The target was a bacterial GAF domain-containing protein: MLTHANAVTTFRQLLRTKGVRAALGFLNSISTHRFTALFRFEGGTLRNLHLIDRENPRVERCPDLPVLESYCVYVRNSAKPFLVDDSLHDERVEGHPKRQVVQSYCGVPLINVDGTLFGTICHFDFKPIPFTRDEAFLLDEVAPLLIEAIQATEWYPEIG

The starting design was a 92-residue minibinder: DDDFDDVDDYFDSDLYLRRVYYRNARRFYRILKKYGKKVLSKKQYKKYKKKLKKIFRAIKKGISFKEYRKLGKKFFKKLFRFLYKYFLDDDD

A model of the two together, with the target as the first chain:
Amino acid sequence: MLTHANAVTTFRQLLRTKGVRAALGFLNSISTHRFTALFRFEGGTLRNLHLIDRENPRVERCPDLPVLESYCVYVRNSAKPFLVDDSLHDERVEGHPKRQVVQSYCGVPLINVDGTLFGTICHFDFKPIPFTRDEAFLLDEVAPLLIEAIQATEWYPEIG
Amino acid sequence: DDDFDDVDDYFDSDLYLRRVYYRNARRFYRILKKYGKKVLSKKQYKKYKKKLKKIFRAIKKGISFKEYRKLGKKFFKKLFRFLYKYFLDDDD
């Protein structure tokens, strides 16, 4: 069974050798939740960079959507993680357009090396599946590795 | 020892961003210490090391998000340009 430290090491190695999507696939494979997604904030729009849907592995992206139509809005507004185990029993998401659909969510901010907010890395599900401590902390611990890889690619894209 | 057994306490803490800033500064310091002399002159290395120590002290004293960005925005971006290839190679 993978320990927490081994999971971070494996994630880093995949990120280095196989890239972001492969590392997210690993992250999803050890999560109890169906979806893992990487999003970028672009004004009022949430741009999906990668989607892992374990039930539909050929799907690689979801359409861009308004930030307000995702629980990522709470991450953007606070610059802190947002975690809901059961949306229908959580008053913080009352009135949110996805409350009936996305019933569990854990998203952490991706904060650029210069301190600005890039986006989110999240797990979520259509069912109210509680997050374990290890799942939530792992997501937070891999966030800086993701942002380092993304920033390197944006500043030093390979030619060819 | 870990004072945060509950995920909600850890994520919702007023200290969350402070932990993020500390973690970022610590990674830069470790990478700079291990690899910095390969890509920086002695003068640059000493200057950046001193700046990082100043940032560490500010974080420990309770730096705000605005203050962190002011101290580090251009600095971390510049330092990352020198060091970016070493971040994923480092196992610590």
């Amino acid at each position: 069974m993978l320990t927490h430290a081994n999971a971070v090491t494996t994630f880093r190695q995949l990120l280095r050798t196989k890239g972001v999507r492969a590392a997210l696939g690993f992250l999803n494979s050890i999560s109890t939740h169906r979806f893992t997604a990487l999003f970028r904030f672009e004004g009022g729009t949430l741009r999906n960079l990668h989607l892992i849907d374990r039930e539909n592995p050929r799907v690689e992206r979801c359409p861009d959507l308004p930030v307000l139509e995702s629980y990522c809005v709470y991450v953007r507004n606070s610059a802190k993680p947002f975690l809901v185990d059961d949306s229908l029993h959580d008053e913080r998401v009352e009135g949110h357009p996805k409350r009936q659909v996305v019933q569990s969510y854990c998203g952490v901010p991706l904060i650029n090396v210069d301190g600005t907010l890039f986006g989110t890395i999240c797990h979520f599900d259509f069912k109210p599946i509680p997050f374990t401590r290890d799942e939530a902390f792992l997501l937070d611990e891999v966030a800086p590795l993701l942002i380092e890889a993304i920033q390197a690619t944006e500043w030093y894209p390979e030619i060819g | 020892d870990d004072d945060f057994d509950d995920v909600d306490d850890y994520f919702d803490s007023d200290l969350y961003l402070r932990r993020v800033y500390y973690r970022n500064a610590r990674r830069f310091y470790r990478i700079l210490k291990k690899y910095g002399k390969k890509v920086l002159s002695k003068k640059q290395y000493k200057k950046y090391k001193k700046k990082l120590k100043k940032i560490f002290r500010a974080i420990k004293k309770g730096i705000s998000f605005k203050e962190y960005r002011k101290l580090g925005k251009k600095f971390f971006k510049k330092l990352f340009r020198f060091l970016y290839k070493y971040f994923l190679d480092d196992d610590d």

The binder lay across a site built from helices, strands and loops. Its helix 1 covered target A136 and F137, helix 2 ran from target K80 and P81 past D140 to E148, and helix 4 met the target's V113–G115 loop and the patch around W155 and Y156. The binder's tail reached target R12 and R16.

All structures and outcomes here were computed, and none was measured in an experiment. Each design was made from the best one so far, the incumbent, and compared with it.

## Design 1: Y16H and L88K

Binder Y16, in helix 2, packed against target K80, P81 and P109 and hydrogen-bonded to D140. L88, in the tail, rested on target R16 and A149. With histidine and lysine in their places, predicted affinity fell sharply.

The complex could not be modelled with confidence, so there were no new contacts to read. Histidine offers less nonpolar surface than tyrosine, and lysine could be repelled by R16, so either substitution might have contributed. The starting design remained the incumbent.

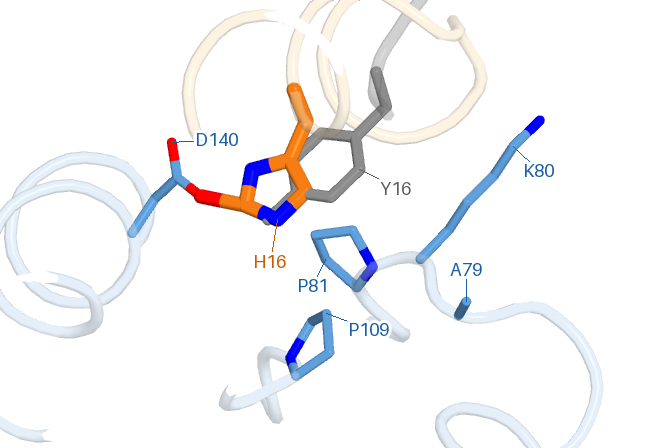
Y16H near target K80, P81, P109 and D140, with the old side chain in gray, the new one in orange and target residues in blue. Dashes in these pictures mark polar contacts in a single prediction; only those that persist from model to model count as bonds in the text.

## Design 2: V7I and D89K

Binder V7, in helix 1, sat against target R133, A136 and F137, while D89 in the tail only grazed target R16. The pair was predicted to be harmless but brought no gain, and was not kept.

I7 held on to R133 and A136 but lost F137, and K89 stayed at the fringe of R16. Binder D12 also lost a backbone hydrogen bond to target K80. The charge reversal was probably tolerated because position 89 was so loosely engaged.

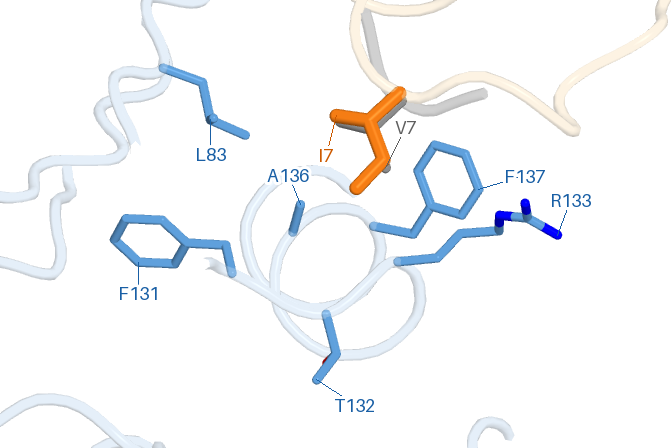
V7I beside target R133, A136 and F137.

## Design 3: V7L and S13D

Leucine now replaced binder V7 on the same R133, A136 and F137 patch, and aspartate replaced S13, a loop residue that brushed target K80. This design was inferior by the score and was dropped.

L7 kept A136 and F137 but lost R133, and D13 formed no salt bridge with K80. Far away, helix 4 lost packing on target V113, G115 and A152. Leucine's different branching may have shifted the binder slightly, although the aspartate could also have been responsible.

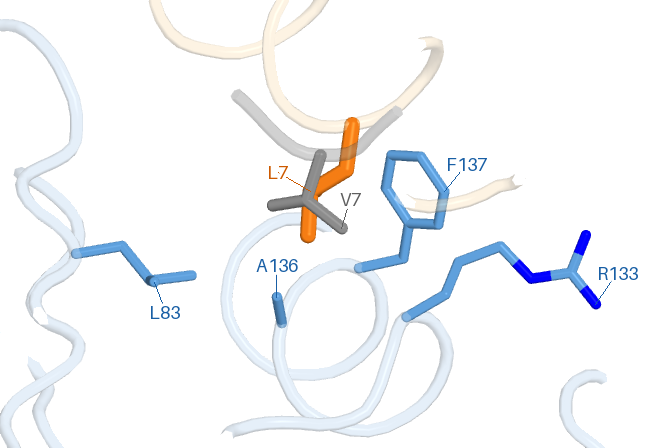
V7L with target L83, R133, A136 and F137.

## Design 4: Y16I and F87R

Isoleucine took over from binder Y16, which bridged target K80, P81, P109 and D140. Arginine replaced F87, which leaned on target E148 from the end of helix 4. Together they were predicted to impair binding severely, and neither was kept.

No reliable placement of the binder emerged. Isoleucine has neither a flat ring nor a hydroxyl for D140, a plausible cause of the loss. Arginine could in principle pair with E148, but its separate effect could not be seen.

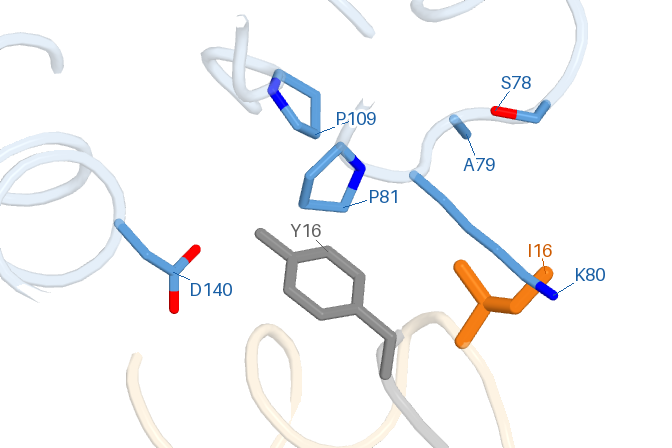
Y16I laid onto the earlier design's pose, near target K80, P81, P109 and D140.

## Design 5: Y16H and D90E

Histidine again replaced binder Y16 in its niche between target K80, P81, P109 and D140. Its partner was a substitution at D90, which made a backbone hydrogen bond with target R12. Predicted affinity fell steeply, leaving the incumbent in place.

H16 still touched P81 and hydrogen-bonded to D140, but no longer packed on K80 or P109. Binder L17 slid from target A79 to K80, binder R23 lost its salt bridge to D140, and E90 hardly reached R12. The hydrogen bond at position 16 was not enough to rescue this pair, which suggested that the larger ring mattered too.

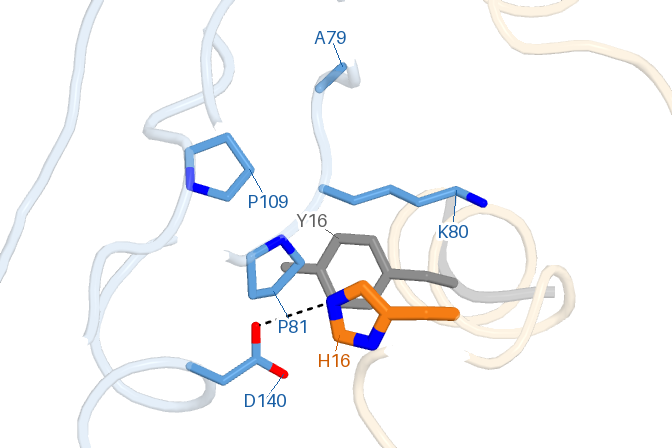
Y16H among target A79, K80, P81, P109 and D140.

## Design 6: R27L and D90H

Binder R27, in helix 2, formed a salt bridge with target E148 but also lay near the like-charged target R12. D90 held that same arginine through a backbone hydrogen bond. The pair was predicted to be very harmful and was discarded.

The binder's position was too uncertain to show contacts. Leucine would remove the repulsion from R12 but also the pairing with E148, and histidine would take a negative charge away from a basic patch. Either loss could have mattered.

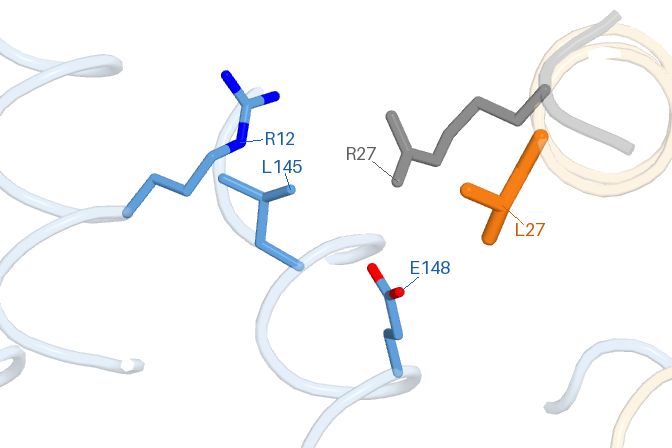
R27L near target R12, L145 and E148.

## Design 7: N24R and R27K

Binder N24, in helix 2, hydrogen-bonded to the backbone of target V113. One turn along, R27 paired with target E148 while sitting close to R12. Predicted affinity rose, and this design became the incumbent.

R24 hydrogen-bonded to the backbone of target I111 and N112 and packed on V113. K27 preserved the E148 salt bridge without the close approach to R12. Binder Y21 gained a hydrogen bond to the target G115 backbone, while R23 and R69 lost some packing.

Arginine's long arm and hydrogen-bond donors suit a loop with exposed carbonyls, and lysine seemed to keep the attraction while easing the repulsion. The credit could not be divided between them.

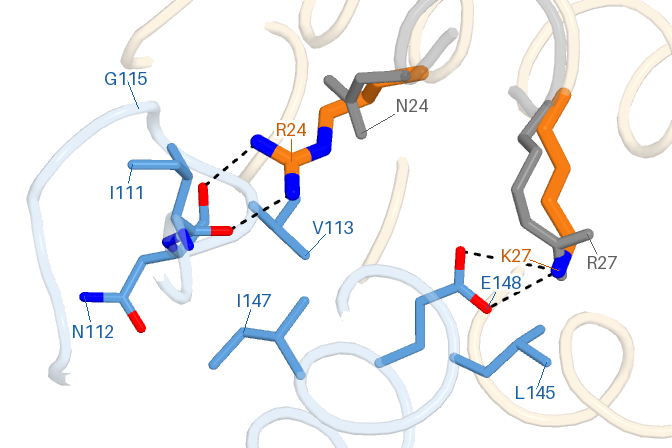
N24R and R27K with target I111, N112, V113 and E148.

## Design 8: D8E and L71I

Neither binder D8 in helix 1 nor L71 in helix 4 had any lasting contact with the target. These conservative substitutions were predicted to improve binding, and both were carried forward.

E8 just reached target L83 and R92, and I71 stayed out of contact. Binder Y68 and R69 settled onto target G115, while Y21 lost its hydrogen bond there and Y84 lost packing on target I159. The contacts did not clearly explain the gain.

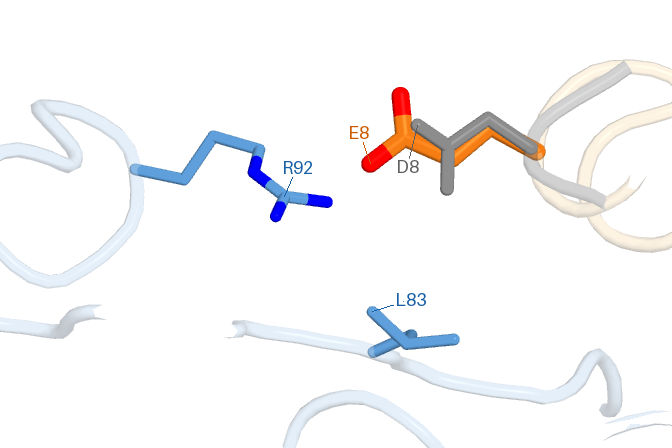
D8E near target L83 and R92.

## Design 9: L17Q and F87P

Binder L17, in helix 2, packed on target A79, and F87 lay against target E148. The design with glutamine and proline was far inferior by the score and was set aside.

Q17 only skimmed target S78 and A79. P87 packed on target R16 instead of E148, and neighbouring binder L88 lost its packing on target L15 and R16. New contacts from binder R69 and F76 did not compensate. A polar amide is a poor match for alanine's methyl group, and proline probably redirected the end of the helix.

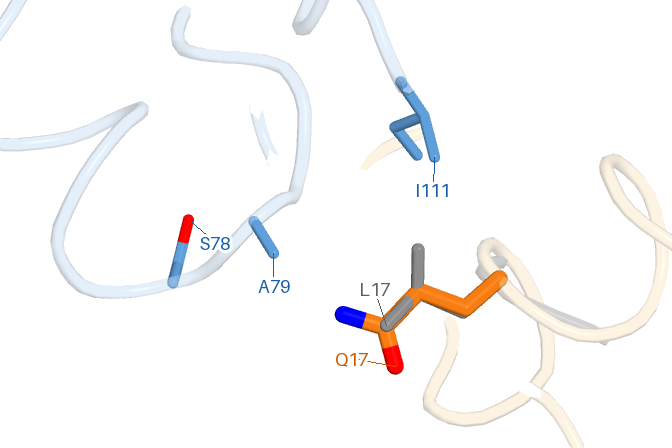
L17Q beside target S78, A79 and I111.

## Design 10: F76W and K77A

In helix 4, binder F76 had only a glancing contact with target V113, and K77 lay against target W155. The pair was predicted to impair binding, so the incumbent stayed.

W76 now packed on V113, and A77 still touched W155, though binder L88 lost target L15. Alanine probably covered less of the tryptophan than lysine's long chain had, or the bulkier W76 may have strained the binder. An added contact did not guarantee a better prediction.

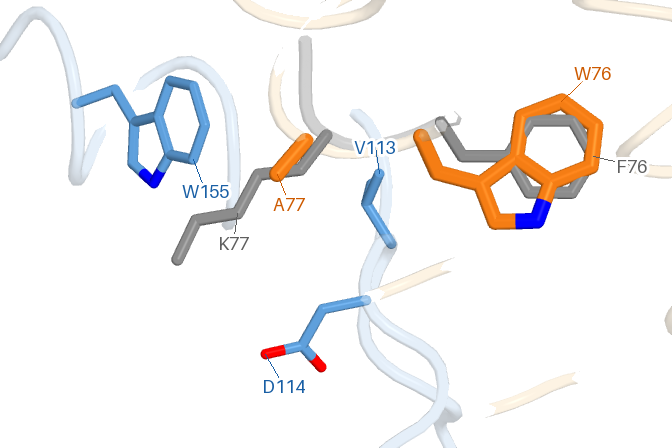
K77A and F76W with target V113, D114 and W155.

## Design 11: F28L and R69K

Binder F28, in helix 2, packed on target V113, and R69, in helix 4, packed on G115 in the same loop. Predicted affinity fell, and both substitutions were left behind.

L28 made no stable target contact, and K69 merely brushed D114, G115 and T116. Binder F4 gained a backbone hydrogen bond to target R133, while L88 lost one to R16. Both replacements were smaller, and probably loosened the binder's hold on the loop.

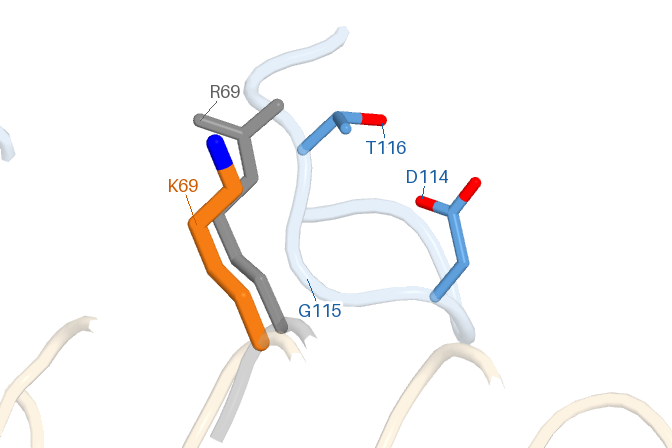
R69K next to target D114, G115 and T116.

## Design 12: K73R and L88K

Binder K73, in helix 4, packed on target D114. L88 packed on target L15, R16 and A149 and made a backbone hydrogen bond with R16. Predicted affinity was essentially unchanged, and the incumbent was retained.

R73 and K88 kept only marginal contact with D114 and R16, respectively. Binder Y16 also lost packing on target P109, and R24 on V113. That so much could go at no apparent cost suggested that L88 was dispensable here. It also pointed toward Y16H as the main problem in design 1, although the background had changed since.

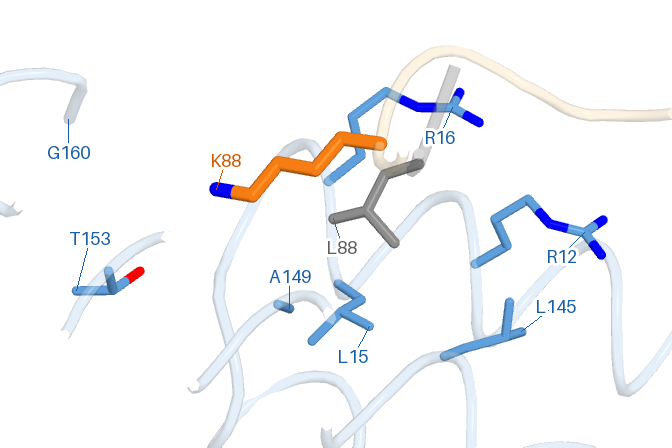
L88K near target L15, R16 and A149.

## Design 13: Y16F and Y84R

Phenylalanine removed just the hydroxyl from binder Y16, which packed on target K80, P81 and P109 and hydrogen-bonded to D140. Arginine replaced Y84, which covered target A152 and Y156 from helix 4. The pair was predicted to be harmful and was not adopted.

F16 kept K80 and P81 but lost P109 and D140, and R84 kept only A152. Binder K77 and F80 both came off target W155, and D12 lost its salt bridge to K80. Taken with the histidine and isoleucine designs, this suggested that position 16 needed both ring and hydroxyl, though it was never changed alone.

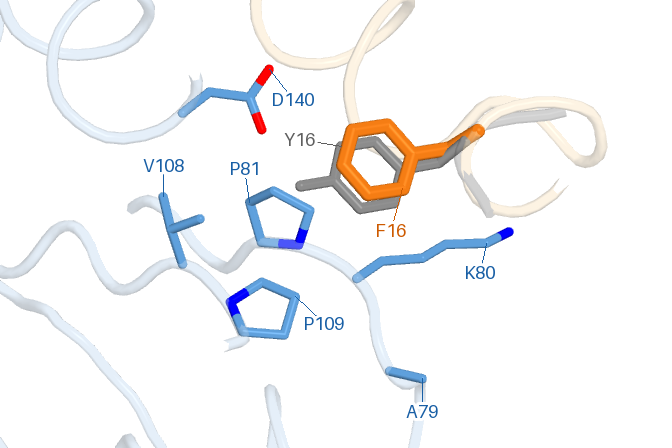
Y16F with target K80, P81, P109 and D140.

## Design 14: F65D and D89L

Binder F65, in helix 4, made only slight contact with target G115. In the incumbent, D89 formed a salt bridge with target R16. The new design was superior by the score and took over as incumbent.

D65 stayed clear of the target, and L89 only grazed R16. Binder V20, R69 and Y84 gained packing on target I111, T116 and I159, respectively, while D12 lost a backbone hydrogen bond to K80. The benefit may have come indirectly from better seating of the helices, since neither new side chain explained it.

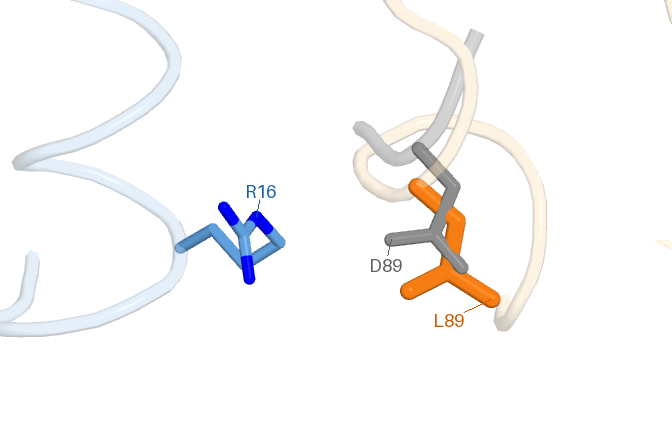
D89L beside target R16.

## Design 15: F80V and R81A

Binder F80, in helix 4, spanned target V113, E148, Q151, A152 and W155, and R81 packed on target Y156. With valine and alanine there, predicted affinity fell, and the incumbent stood.

V80 retained only V113 and W155, and A81 scarcely met Y156. A new salt bridge from binder D3 to target R133 did not make up the difference. The short side chains probably left this broad surface underfilled.

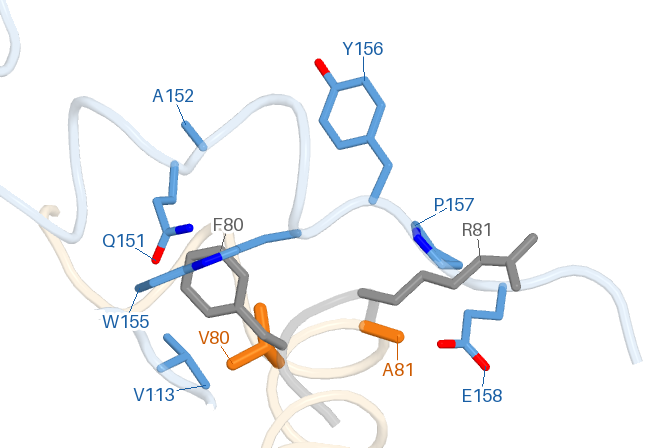
F80V and R81A near target V113, Q151, A152, W155 and Y156.

## What the predictions favored

Design 14 was the best overall, carrying D8E, N24R, R27K, F65D, L71I and D89L. It was far superior to the start by the score, and its interface was modelled with confidence.

Its sequence was: DDDFDDVEDYFDSDLYLRRVYYRRARKFYRILKKYGKKVLSKKQYKKYKKKLKKIFRAIKKGISDKEYRKIGKKFFKKLFRFLYKYFLLDDD

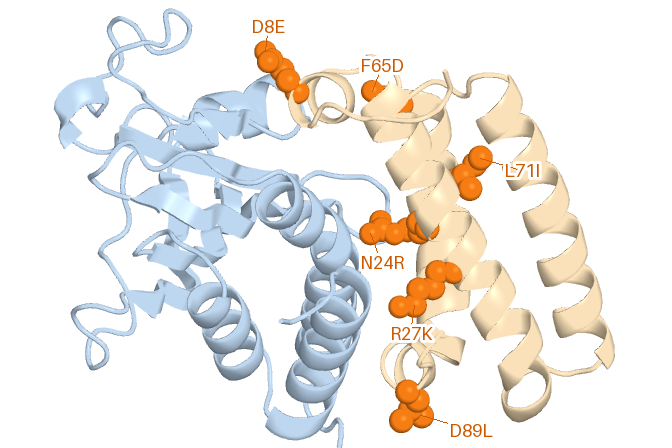
The final complex, with the target in pale blue, the binder in pale orange and side chains that differ from the start as orange spheres.

Because substitutions came in pairs, preferences at single positions remained inferences. In helix 2, the predictions favored tyrosine at binder position 16, with its ring on target K80 and P81 and its hydroxyl at D140, and a nonpolar residue at 17. They favored arginine at 24 for the backbone of target I111 and N112, lysine at 27 for E148, and phenylalanine at 28 for V113.

In helix 4, they favored large side chains: binder R69 against the target loop at G115, and K77, F80, R81 and Y84 over the surface around A152, W155 and Y156. In helix 1, valine or isoleucine suited position 7, beside target A136, while F11 covered the neighbouring surface. Binder positions 65, 88 and 89 looked more forgiving.

The predictions argued against replacing binder Y16, removing the positive charge facing target E148, or shrinking the residues that covered the target's V113 loop and aromatic patch. Every design that altered binder F87 or D90 also fared much worse, so those were best left alone too.